# Pairing a minibinder with an exposed strand

An exposed β-strand offers backbone hydrogen bonds, but water can satisfy those too. How can a binder displace that water while suiting the mix of oily, polar and charged side chains nearby? This is the problem a 64-residue minibinder faces on an ImmA/IrrE family metallo-endopeptidase from Pediococcus. Every structure and binding effect here is computed rather than measured.

Target sequence: MDNLMTFLRDYAFSNQIGYQFDSIRKPDQAPKSDFSLRVVFMNNNWKNPNEIPFQFAHEISHILNGDSGSNNFCASSIYIKEEYAANKRATEILLEYCDLNNLAYFDSVKFMLAFGIPLKVGYVVDEVFKEHFGVQYSESYCEM

Starting binder: SKRTVEMSLFAKTQKEGEALAEEPKQKFLKEYGVEDESKVKVTVYFSERDNRVVVELLLNLNDN

Here is the predicted structure of the unmutated complex.
């Protein structure tokens, strides 16, 4: 896990993204990003510490995707699209980490368990796995 | 447990980096109710690896 966080900090560095790690916040305060400042705000006291690396990749991805903030009053479809894209890029970043460290996860469920990825993100992870491993990898075919 | 907040930012020049640090520093003091500005350490340096000025802020509330 320390290697993963180092990789993610370096990933932010190479993209000129600032970050804050807060150890004083309450366990239920979610991380966030600020596109105009180009800064990610993380909570080191998050209630599920295993989720922190994916959260960091997710918030980094919001900045990389150009998500400048939510228009909450009309934004349900925009919010869904931004969250989907952020989850997709975050998954791709973690798969890059796995490739660089020779961590072979051919089962998307095992990958999600290893990185504390919420079940609601599973459809995104499945799509990324299909794209990342190509036609020769077929998690959906193997499960059939 | 740690009672710290660490922030890293980037700037183009040393002068710009020093100016960039002021708003976050004041925000740390206000948000965490800290009156002693010396509890927020600000370091501004050039990173050869990133070819950019790095601004680091550390708020430390740990007891000795």
């Amino acid at each position: 896990m320390d290697n993963l966080m180092t990789f993610l900090r370096d990933y932010a560095f190479s993209n000129q993204i600032g970050y804050q790690f807060d150890s004083i916040r309450k366990p239920d305060q979610a991380p966030k990003s600020d596109f105009s400042l180009r800064v990610v705000f993380m909570n080191n006291n998050w209630k599920n510490p295993n989720e922190i690396p994916f959260q960091f990749a997710h918030e980094i991805s919001h900045i990389l995707n150009g998500d400048s903030g939510s228009n909450n009053f009309c934004a349900s479809s925009i919010y869904i699209k931004e969250e989907y894209a952020a989850n997709k890029r975050a998954t791709e970043i973690l798969l890059e980490y796995c490739d660089l460290n020779n961590l072979a996860y051919f089962d998307s469920v095992k990958f999600m368990l290893a990185f504390g990825i919420p079940l609601k993100v599973g459809y995104v992870v499945d799509e990324v796995f299909k794209e990342h491993f190509g036609v020769q990898y077929s998690e959906s075919y193997c499960e059939m | 447990s740690k009672r710290t907040v660490e922030m890293s930012l980037f700037a183009k020049t040393q002068k710009e980096g020093e100016a960039l640090a002021e708003e976050p520093k004041q925000k740390f003091l206000k948000e965490y109710g800290v009156e002693d500005e010396s509890k927020v350490k600000v370091t501004v340096y050039f990173s050869e690896r990133d070819n950019r000025v790095v601004v680091e802020l550390l708020l430390n509330l740990n007891d000795n």

Each mutant is built on, and compared with, the best design so far, called the template.

## 1. Glu6→Ile and Tyr32→Asp

Do Glu6→Ile and Tyr32→Asp strengthen the binder's hold?

Prediction: No, binding gets much weaker. In the template, Glu6 pairs its backbone with target Phe21, while Tyr32 hydrogen-bonds to target Asp22 and rests against Ile24. An aspartate might repel Asp22, but the mutant cannot be placed reliably, and either mutation could be responsible.

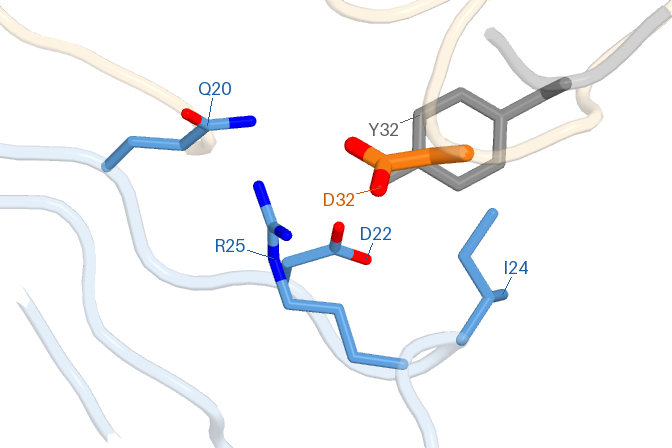
Tyr32→Asp near target Asp22, Ile24 and Arg25, with the old side chain gray, the new orange and target residues blue. Here and below, any dashes link polar atoms that lie close in one sampled model; some don't hold up in repeat predictions, and the text doesn't count them.

## 2. Thr4→Val and Val5→Leu

Where does the mutant with Thr4→Val and Val5→Leu stand?

Prediction: Far behind the template, with no dependable binding geometry. Binder Thr4 pairs its backbone with target Ser23, and Val5 nestles among target Gln20, Asp22 and Ile24. Leucine may crowd that spot, though its effect is not isolated.

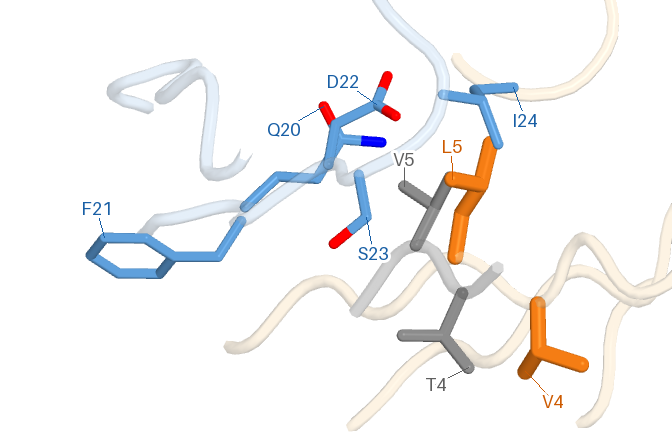
Thr4→Val and Val5→Leu beside target Gln20 through Ile24.

## 3. Phe10→Met

Does Phe10→Met affect binding?

Prediction: It seems to, and binding improves greatly. Phenylalanine touches target Phe13, Gln16, Ile17 and Gly18. Methionine keeps only Phe13 and Gln16, while binder Val54 now reaches Phe13. A flexible chain may let the binder settle better around that ring. This mutant becomes the template.

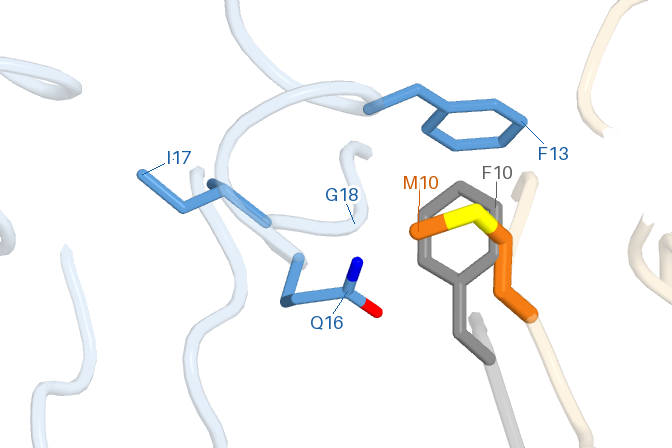
Phe10→Met beside target Phe13, Gln16, Ile17 and Gly18.

## 4. Glu31→Phe and Val54→Ala

Do Glu31→Phe and Val54→Ala tighten binding?

Prediction: No, it weakens sharply. Phenylalanine cannot reproduce Glu31's salt bridge to target Arg25, and alanine probably falls short of target Phe13, which Val54 touches. The modelled complex is too uncertain to show which loss matters.

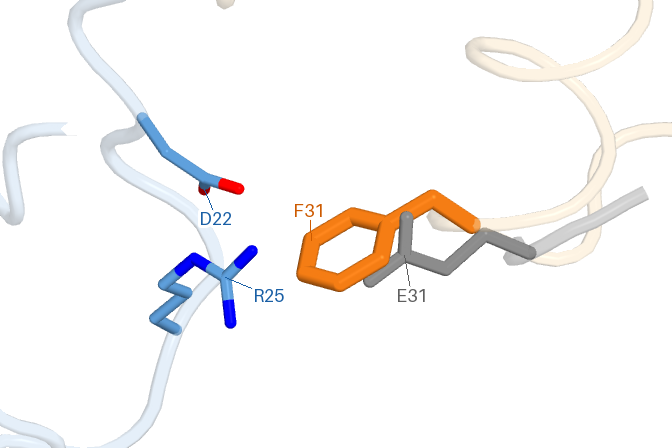
Glu31→Phe overlaid on the template's pose, near target Asp22 and Arg25.

## 5. Arg3→Phe and Arg49→His

How does the mutant with Arg3→Phe and Arg49→His rank?

Prediction: Far behind the template, and its placement is unresolved. Binder Arg3 only grazes target Ile24, whereas Arg49 forms a salt bridge with target Asp10. Shorter, mostly neutral histidine would probably lose that bridge, but the phenylalanine could also be at fault.

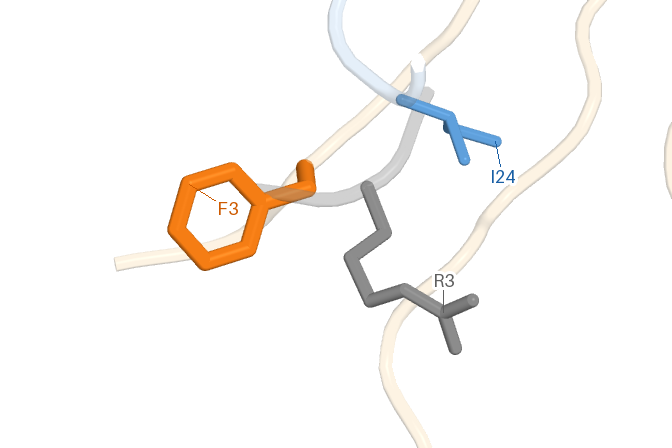
Arg3→Phe overlaid on the template's pose, near target Ile24.

## 6. Ser8→Leu

Does Ser8→Leu change how the binder holds on?

Prediction: It appears to, and binding is much weaker. Binder Ser8 lies against target Phe13 and Tyr19 and pairs with the Tyr19 backbone. Leucine ordinarily suits aromatic neighbours, yet no trustworthy complex emerges, and the contacts offer no explanation.

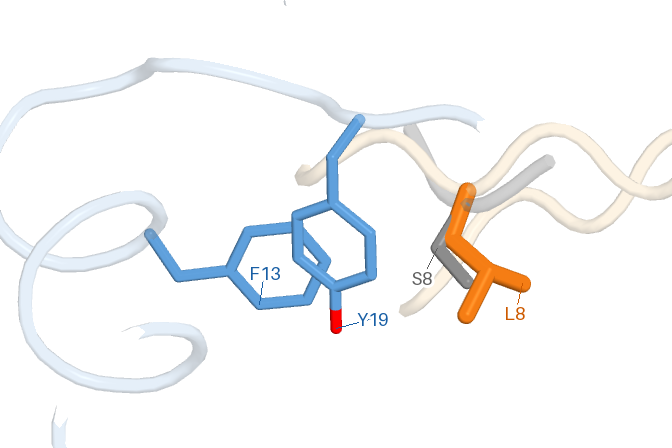
Ser8→Leu beside target Phe13 and Tyr19.

## 7. Ser8→Leu and Phe28→Leu

Does combining Ser8→Leu with Phe28→Leu strengthen binding?

Prediction: No, binding gets far weaker. Leu8 preserves serine's contacts with target Phe13 and Tyr19, but Leu28 scarcely reaches target Gln20, against which Phe28 rests. Since Ser8→Leu also fares badly alone, that lost packing need not be the cause.

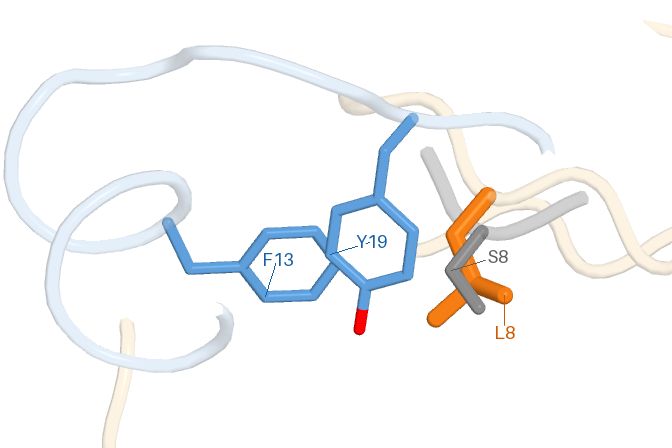
Ser8→Leu with target Phe13 and Tyr19.

## 8. Arg3→Lys and Ser8→Gly

Where do Arg3→Lys and Ser8→Gly leave the binder?

Prediction: Behind the template. Lys3 engages target Ile24 more than arginine does. Gly8 keeps the backbone bond to target Tyr19 but gives up packing against Phe13 and Tyr19, and binder Met10 loses target Gln16. Glycine may leave the strand too bare or flexible, although it is not tested alone.

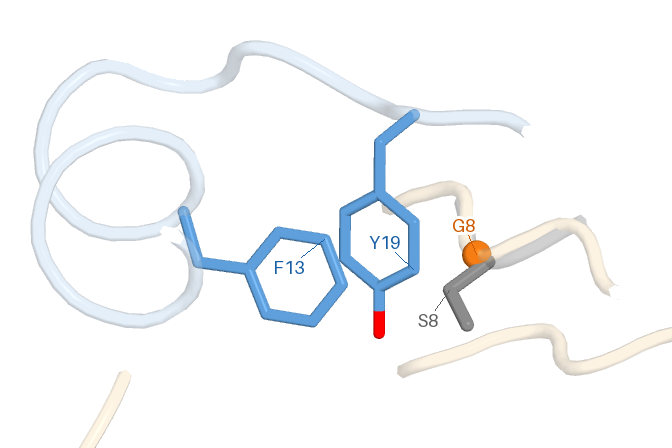
Ser8→Gly beside target Phe13 and Tyr19.

## 9. Ser8→Leu and Pro24→Trp

Do Ser8→Leu and Pro24→Trp affect binding?

Prediction: They seem to, and binding improves. Leu8 retains serine's contacts. On the binder's helix, Pro24 has no lasting contact, whereas Trp24 meets target Phe41. Binder Met7, Met10 and Asp50 gain contacts with target Phe41, Ile17 and Phe13 respectively, while Phe28 leaves target Gln20 and Arg49 loses its salt bridge.

Only Pro24→Trp separates this from mutant 6, so it earns the credit in this background, perhaps by covering Phe41 or by removing proline from the helix. Both mutations enter the template.

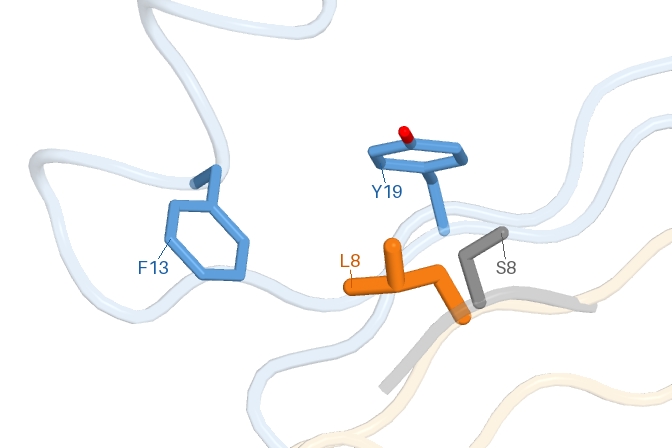
Ser8→Leu next to target Phe13 and Tyr19.

## 10. Tyr32→Met

Does Tyr32→Met give a firmer hold?

Prediction: No, a much weaker one. Methionine still touches target Ile24 but lacks the hydroxyl that bonds to Asp22, and binder Glu31 loses its bridge to target Arg25. New contacts from binder Arg3 and Thr4 to target Ile24 and Ser23 do not compensate, suggesting that oily packing alone is insufficient here.

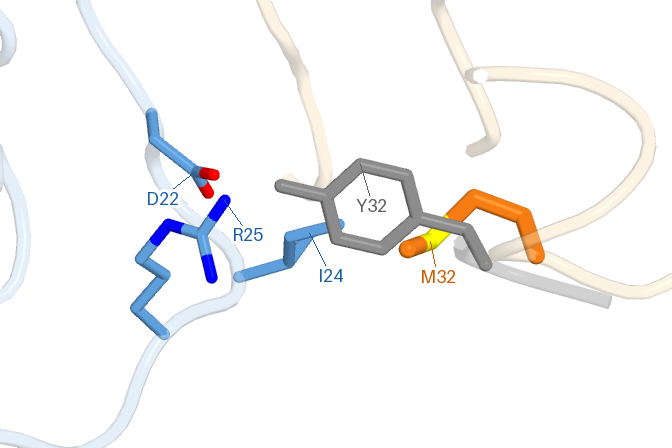
Tyr32→Met beside target Asp22, Ile24 and Arg25.

## 11. Arg3→Ile and Tyr32→Trp

Where does the mutant with Arg3→Ile and Tyr32→Trp fall?

Prediction: Far behind the template, without a credible docked structure. Binder Arg3 merely brushes target Ile24, so suspicion falls on tryptophan, which is bulkier than tyrosine and offers target Asp22 no hydroxyl. The two effects remain unseparated.

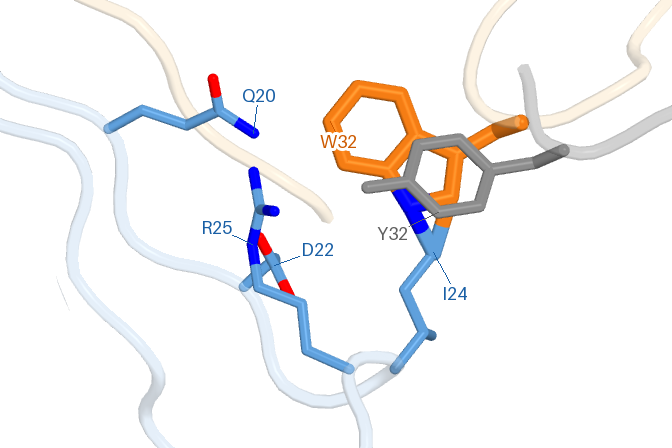
Tyr32→Trp near target Gln20, Asp22, Ile24 and Arg25.

## 12. Thr4→Tyr and Leu9→Arg

Do Thr4→Tyr and Leu9→Arg make a difference?

Prediction: Apparently so, as binding drops steeply. In the template, Thr4 pairs with target Ser23 and Leu9 touches target Val39. A charge beside that valine could be costly, as could tyrosine's bulk, but the mutant's position is too uncertain to tell.

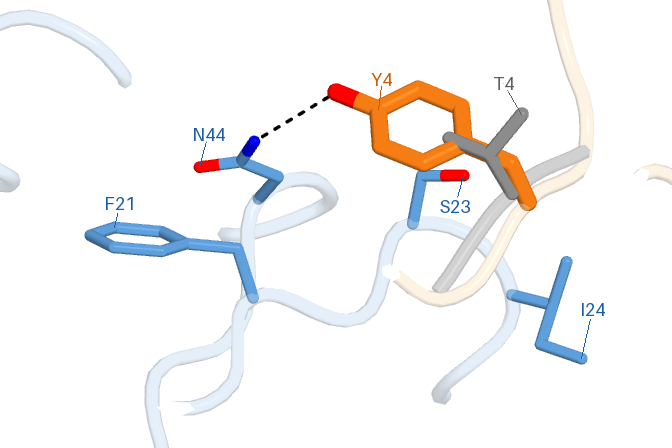
Thr4→Tyr near target Phe21, Ser23, Ile24 and Asn44.

## 13. Val44→Ile

Does Val44→Ile strengthen binding?

Prediction: No, binding stays roughly where it is. Neither side chain, on the binder's second strand, makes a persistent target contact, so the extra carbon probably has little to offer. The template keeps valine.

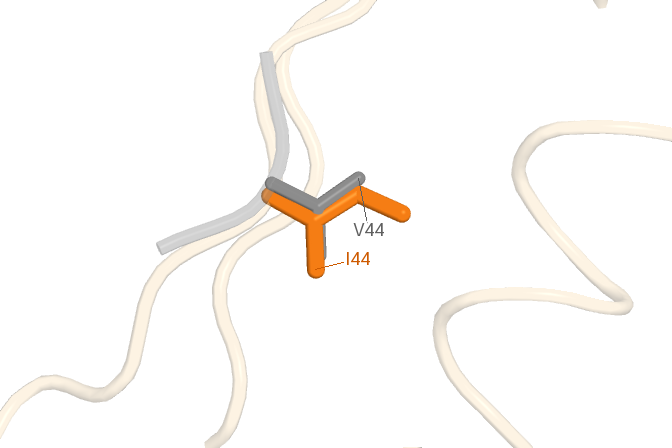
Val44→Ile, with no target residue close enough to draw.

## 14. Glu6→Asp and Asp50→Val

How does the mutant with Glu6→Asp and Asp50→Val compare?

Prediction: Ahead of the template. Asp6 keeps the backbone bond to target Phe21 and trades packing on that residue for a salt bridge with target Arg9. Val50 touches target Phe13, as aspartate does, and adds packing against Ser14 and a backbone hydrogen bond to Gln16. Binder Arg49 regains target Asp10 and bonds to Ser14.

The shorter acid may position its charge better, and valine may better suit an aromatic neighbour. Neither is tested alone, and both carry forward.

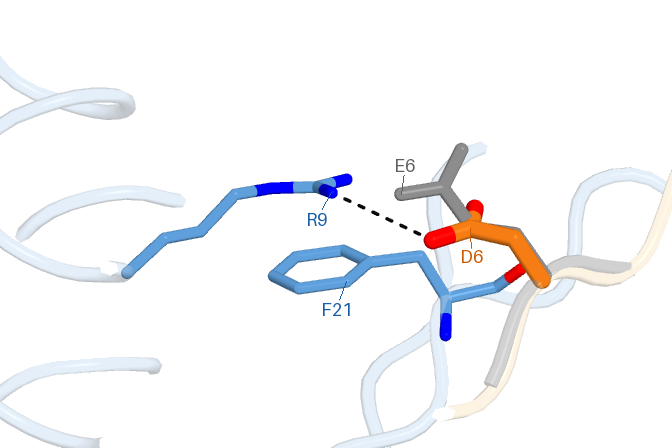
Glu6→Asp beside target Arg9 and Phe21.

## 15. Lys2→Met and Glu31→Leu

Do Lys2→Met and Glu31→Leu affect binding?

Prediction: They don't appear to. Binder position 2 only skims target Ser23 either way, while Leu31 gives up the salt bridge to target Arg25. That bridge may contribute little, as is common where water competes for the charges. The template stands.

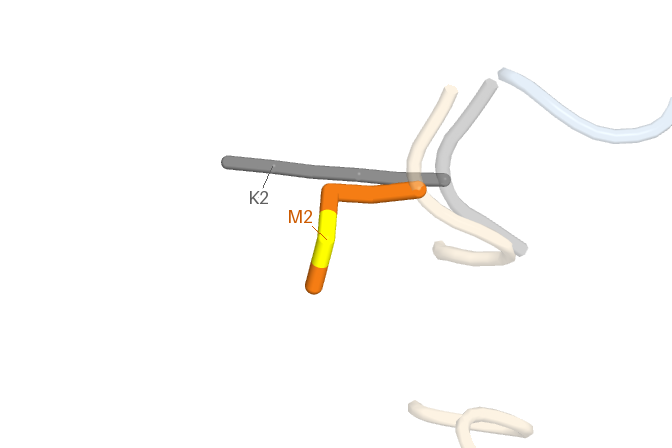
Lys2→Met, with no target residue near enough to show.

## 16. Arg52→Met

Does Arg52→Met strengthen the binder's grip?

Prediction: No, binding stays about the same. Methionine preserves arginine's packing against target Gln16 but loses the hydrogen bond, suggesting that this bond is dispensable. The template keeps arginine.

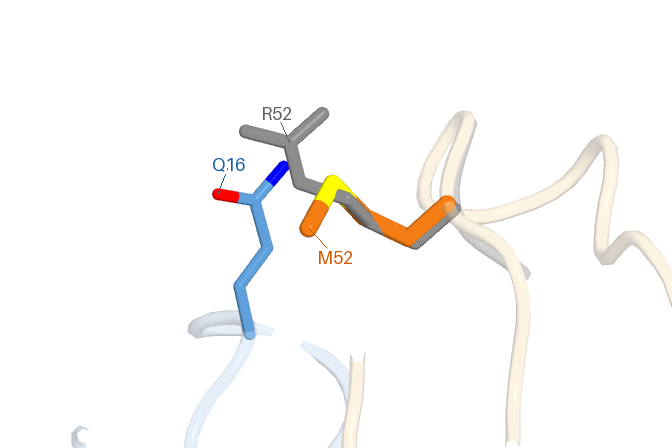
Arg52→Met beside target Gln16.

## What this target wants

The best design is mutant 14, carrying Glu6→Asp, Ser8→Leu, Phe10→Met, Pro24→Trp and Asp50→Val. It is predicted to bind far better than the start.

Final binder: SKRTVDMLLMAKTQKEGEALAEEWKQKFLKEYGVEDESKVKVTVYFSERVNRVVVELLLNLNDN

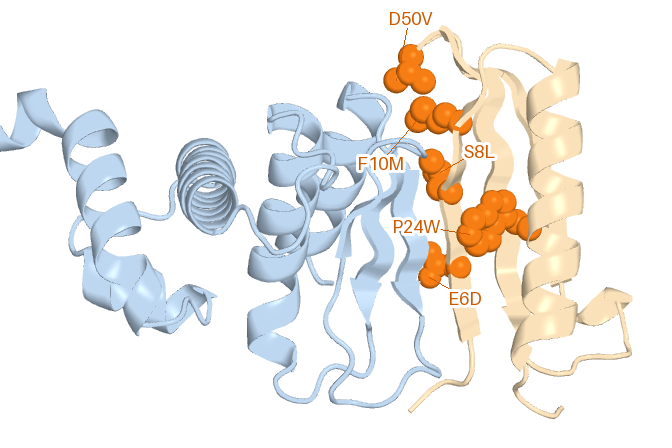
The final complex, with the target pale blue, the binder pale orange and side chains that differ from the start as orange spheres.

The predictions favor a binder strand whose backbone at positions 4, 6 and 8 pairs with target Ser23, Phe21 and Tyr19. Around it, they favor nonpolar cover for two target rings: flexible Met10, with Leu8, Val50 and Val54, on Phe13, and Trp24 with Met7 on Phe41. Binder position 32 prefers tyrosine, whose ring meets target Ile24 and whose hydroxyl reaches Asp22, while compact Val5 touches the same pair.

Binder Asp6 and Arg49 complement target Arg9 and Asp10, though their separate worth is unknown. The polar bonds of binder Glu31 and Arg52 look optional.

The predictions argue against replacing Tyr32, restoring phenylalanine at position 10, or introducing Leu8 without Trp24. More tentatively, because the evidence comes from paired mutations, they discourage glycine at position 8, a charge at 9 and extra bulk at 4 or 5.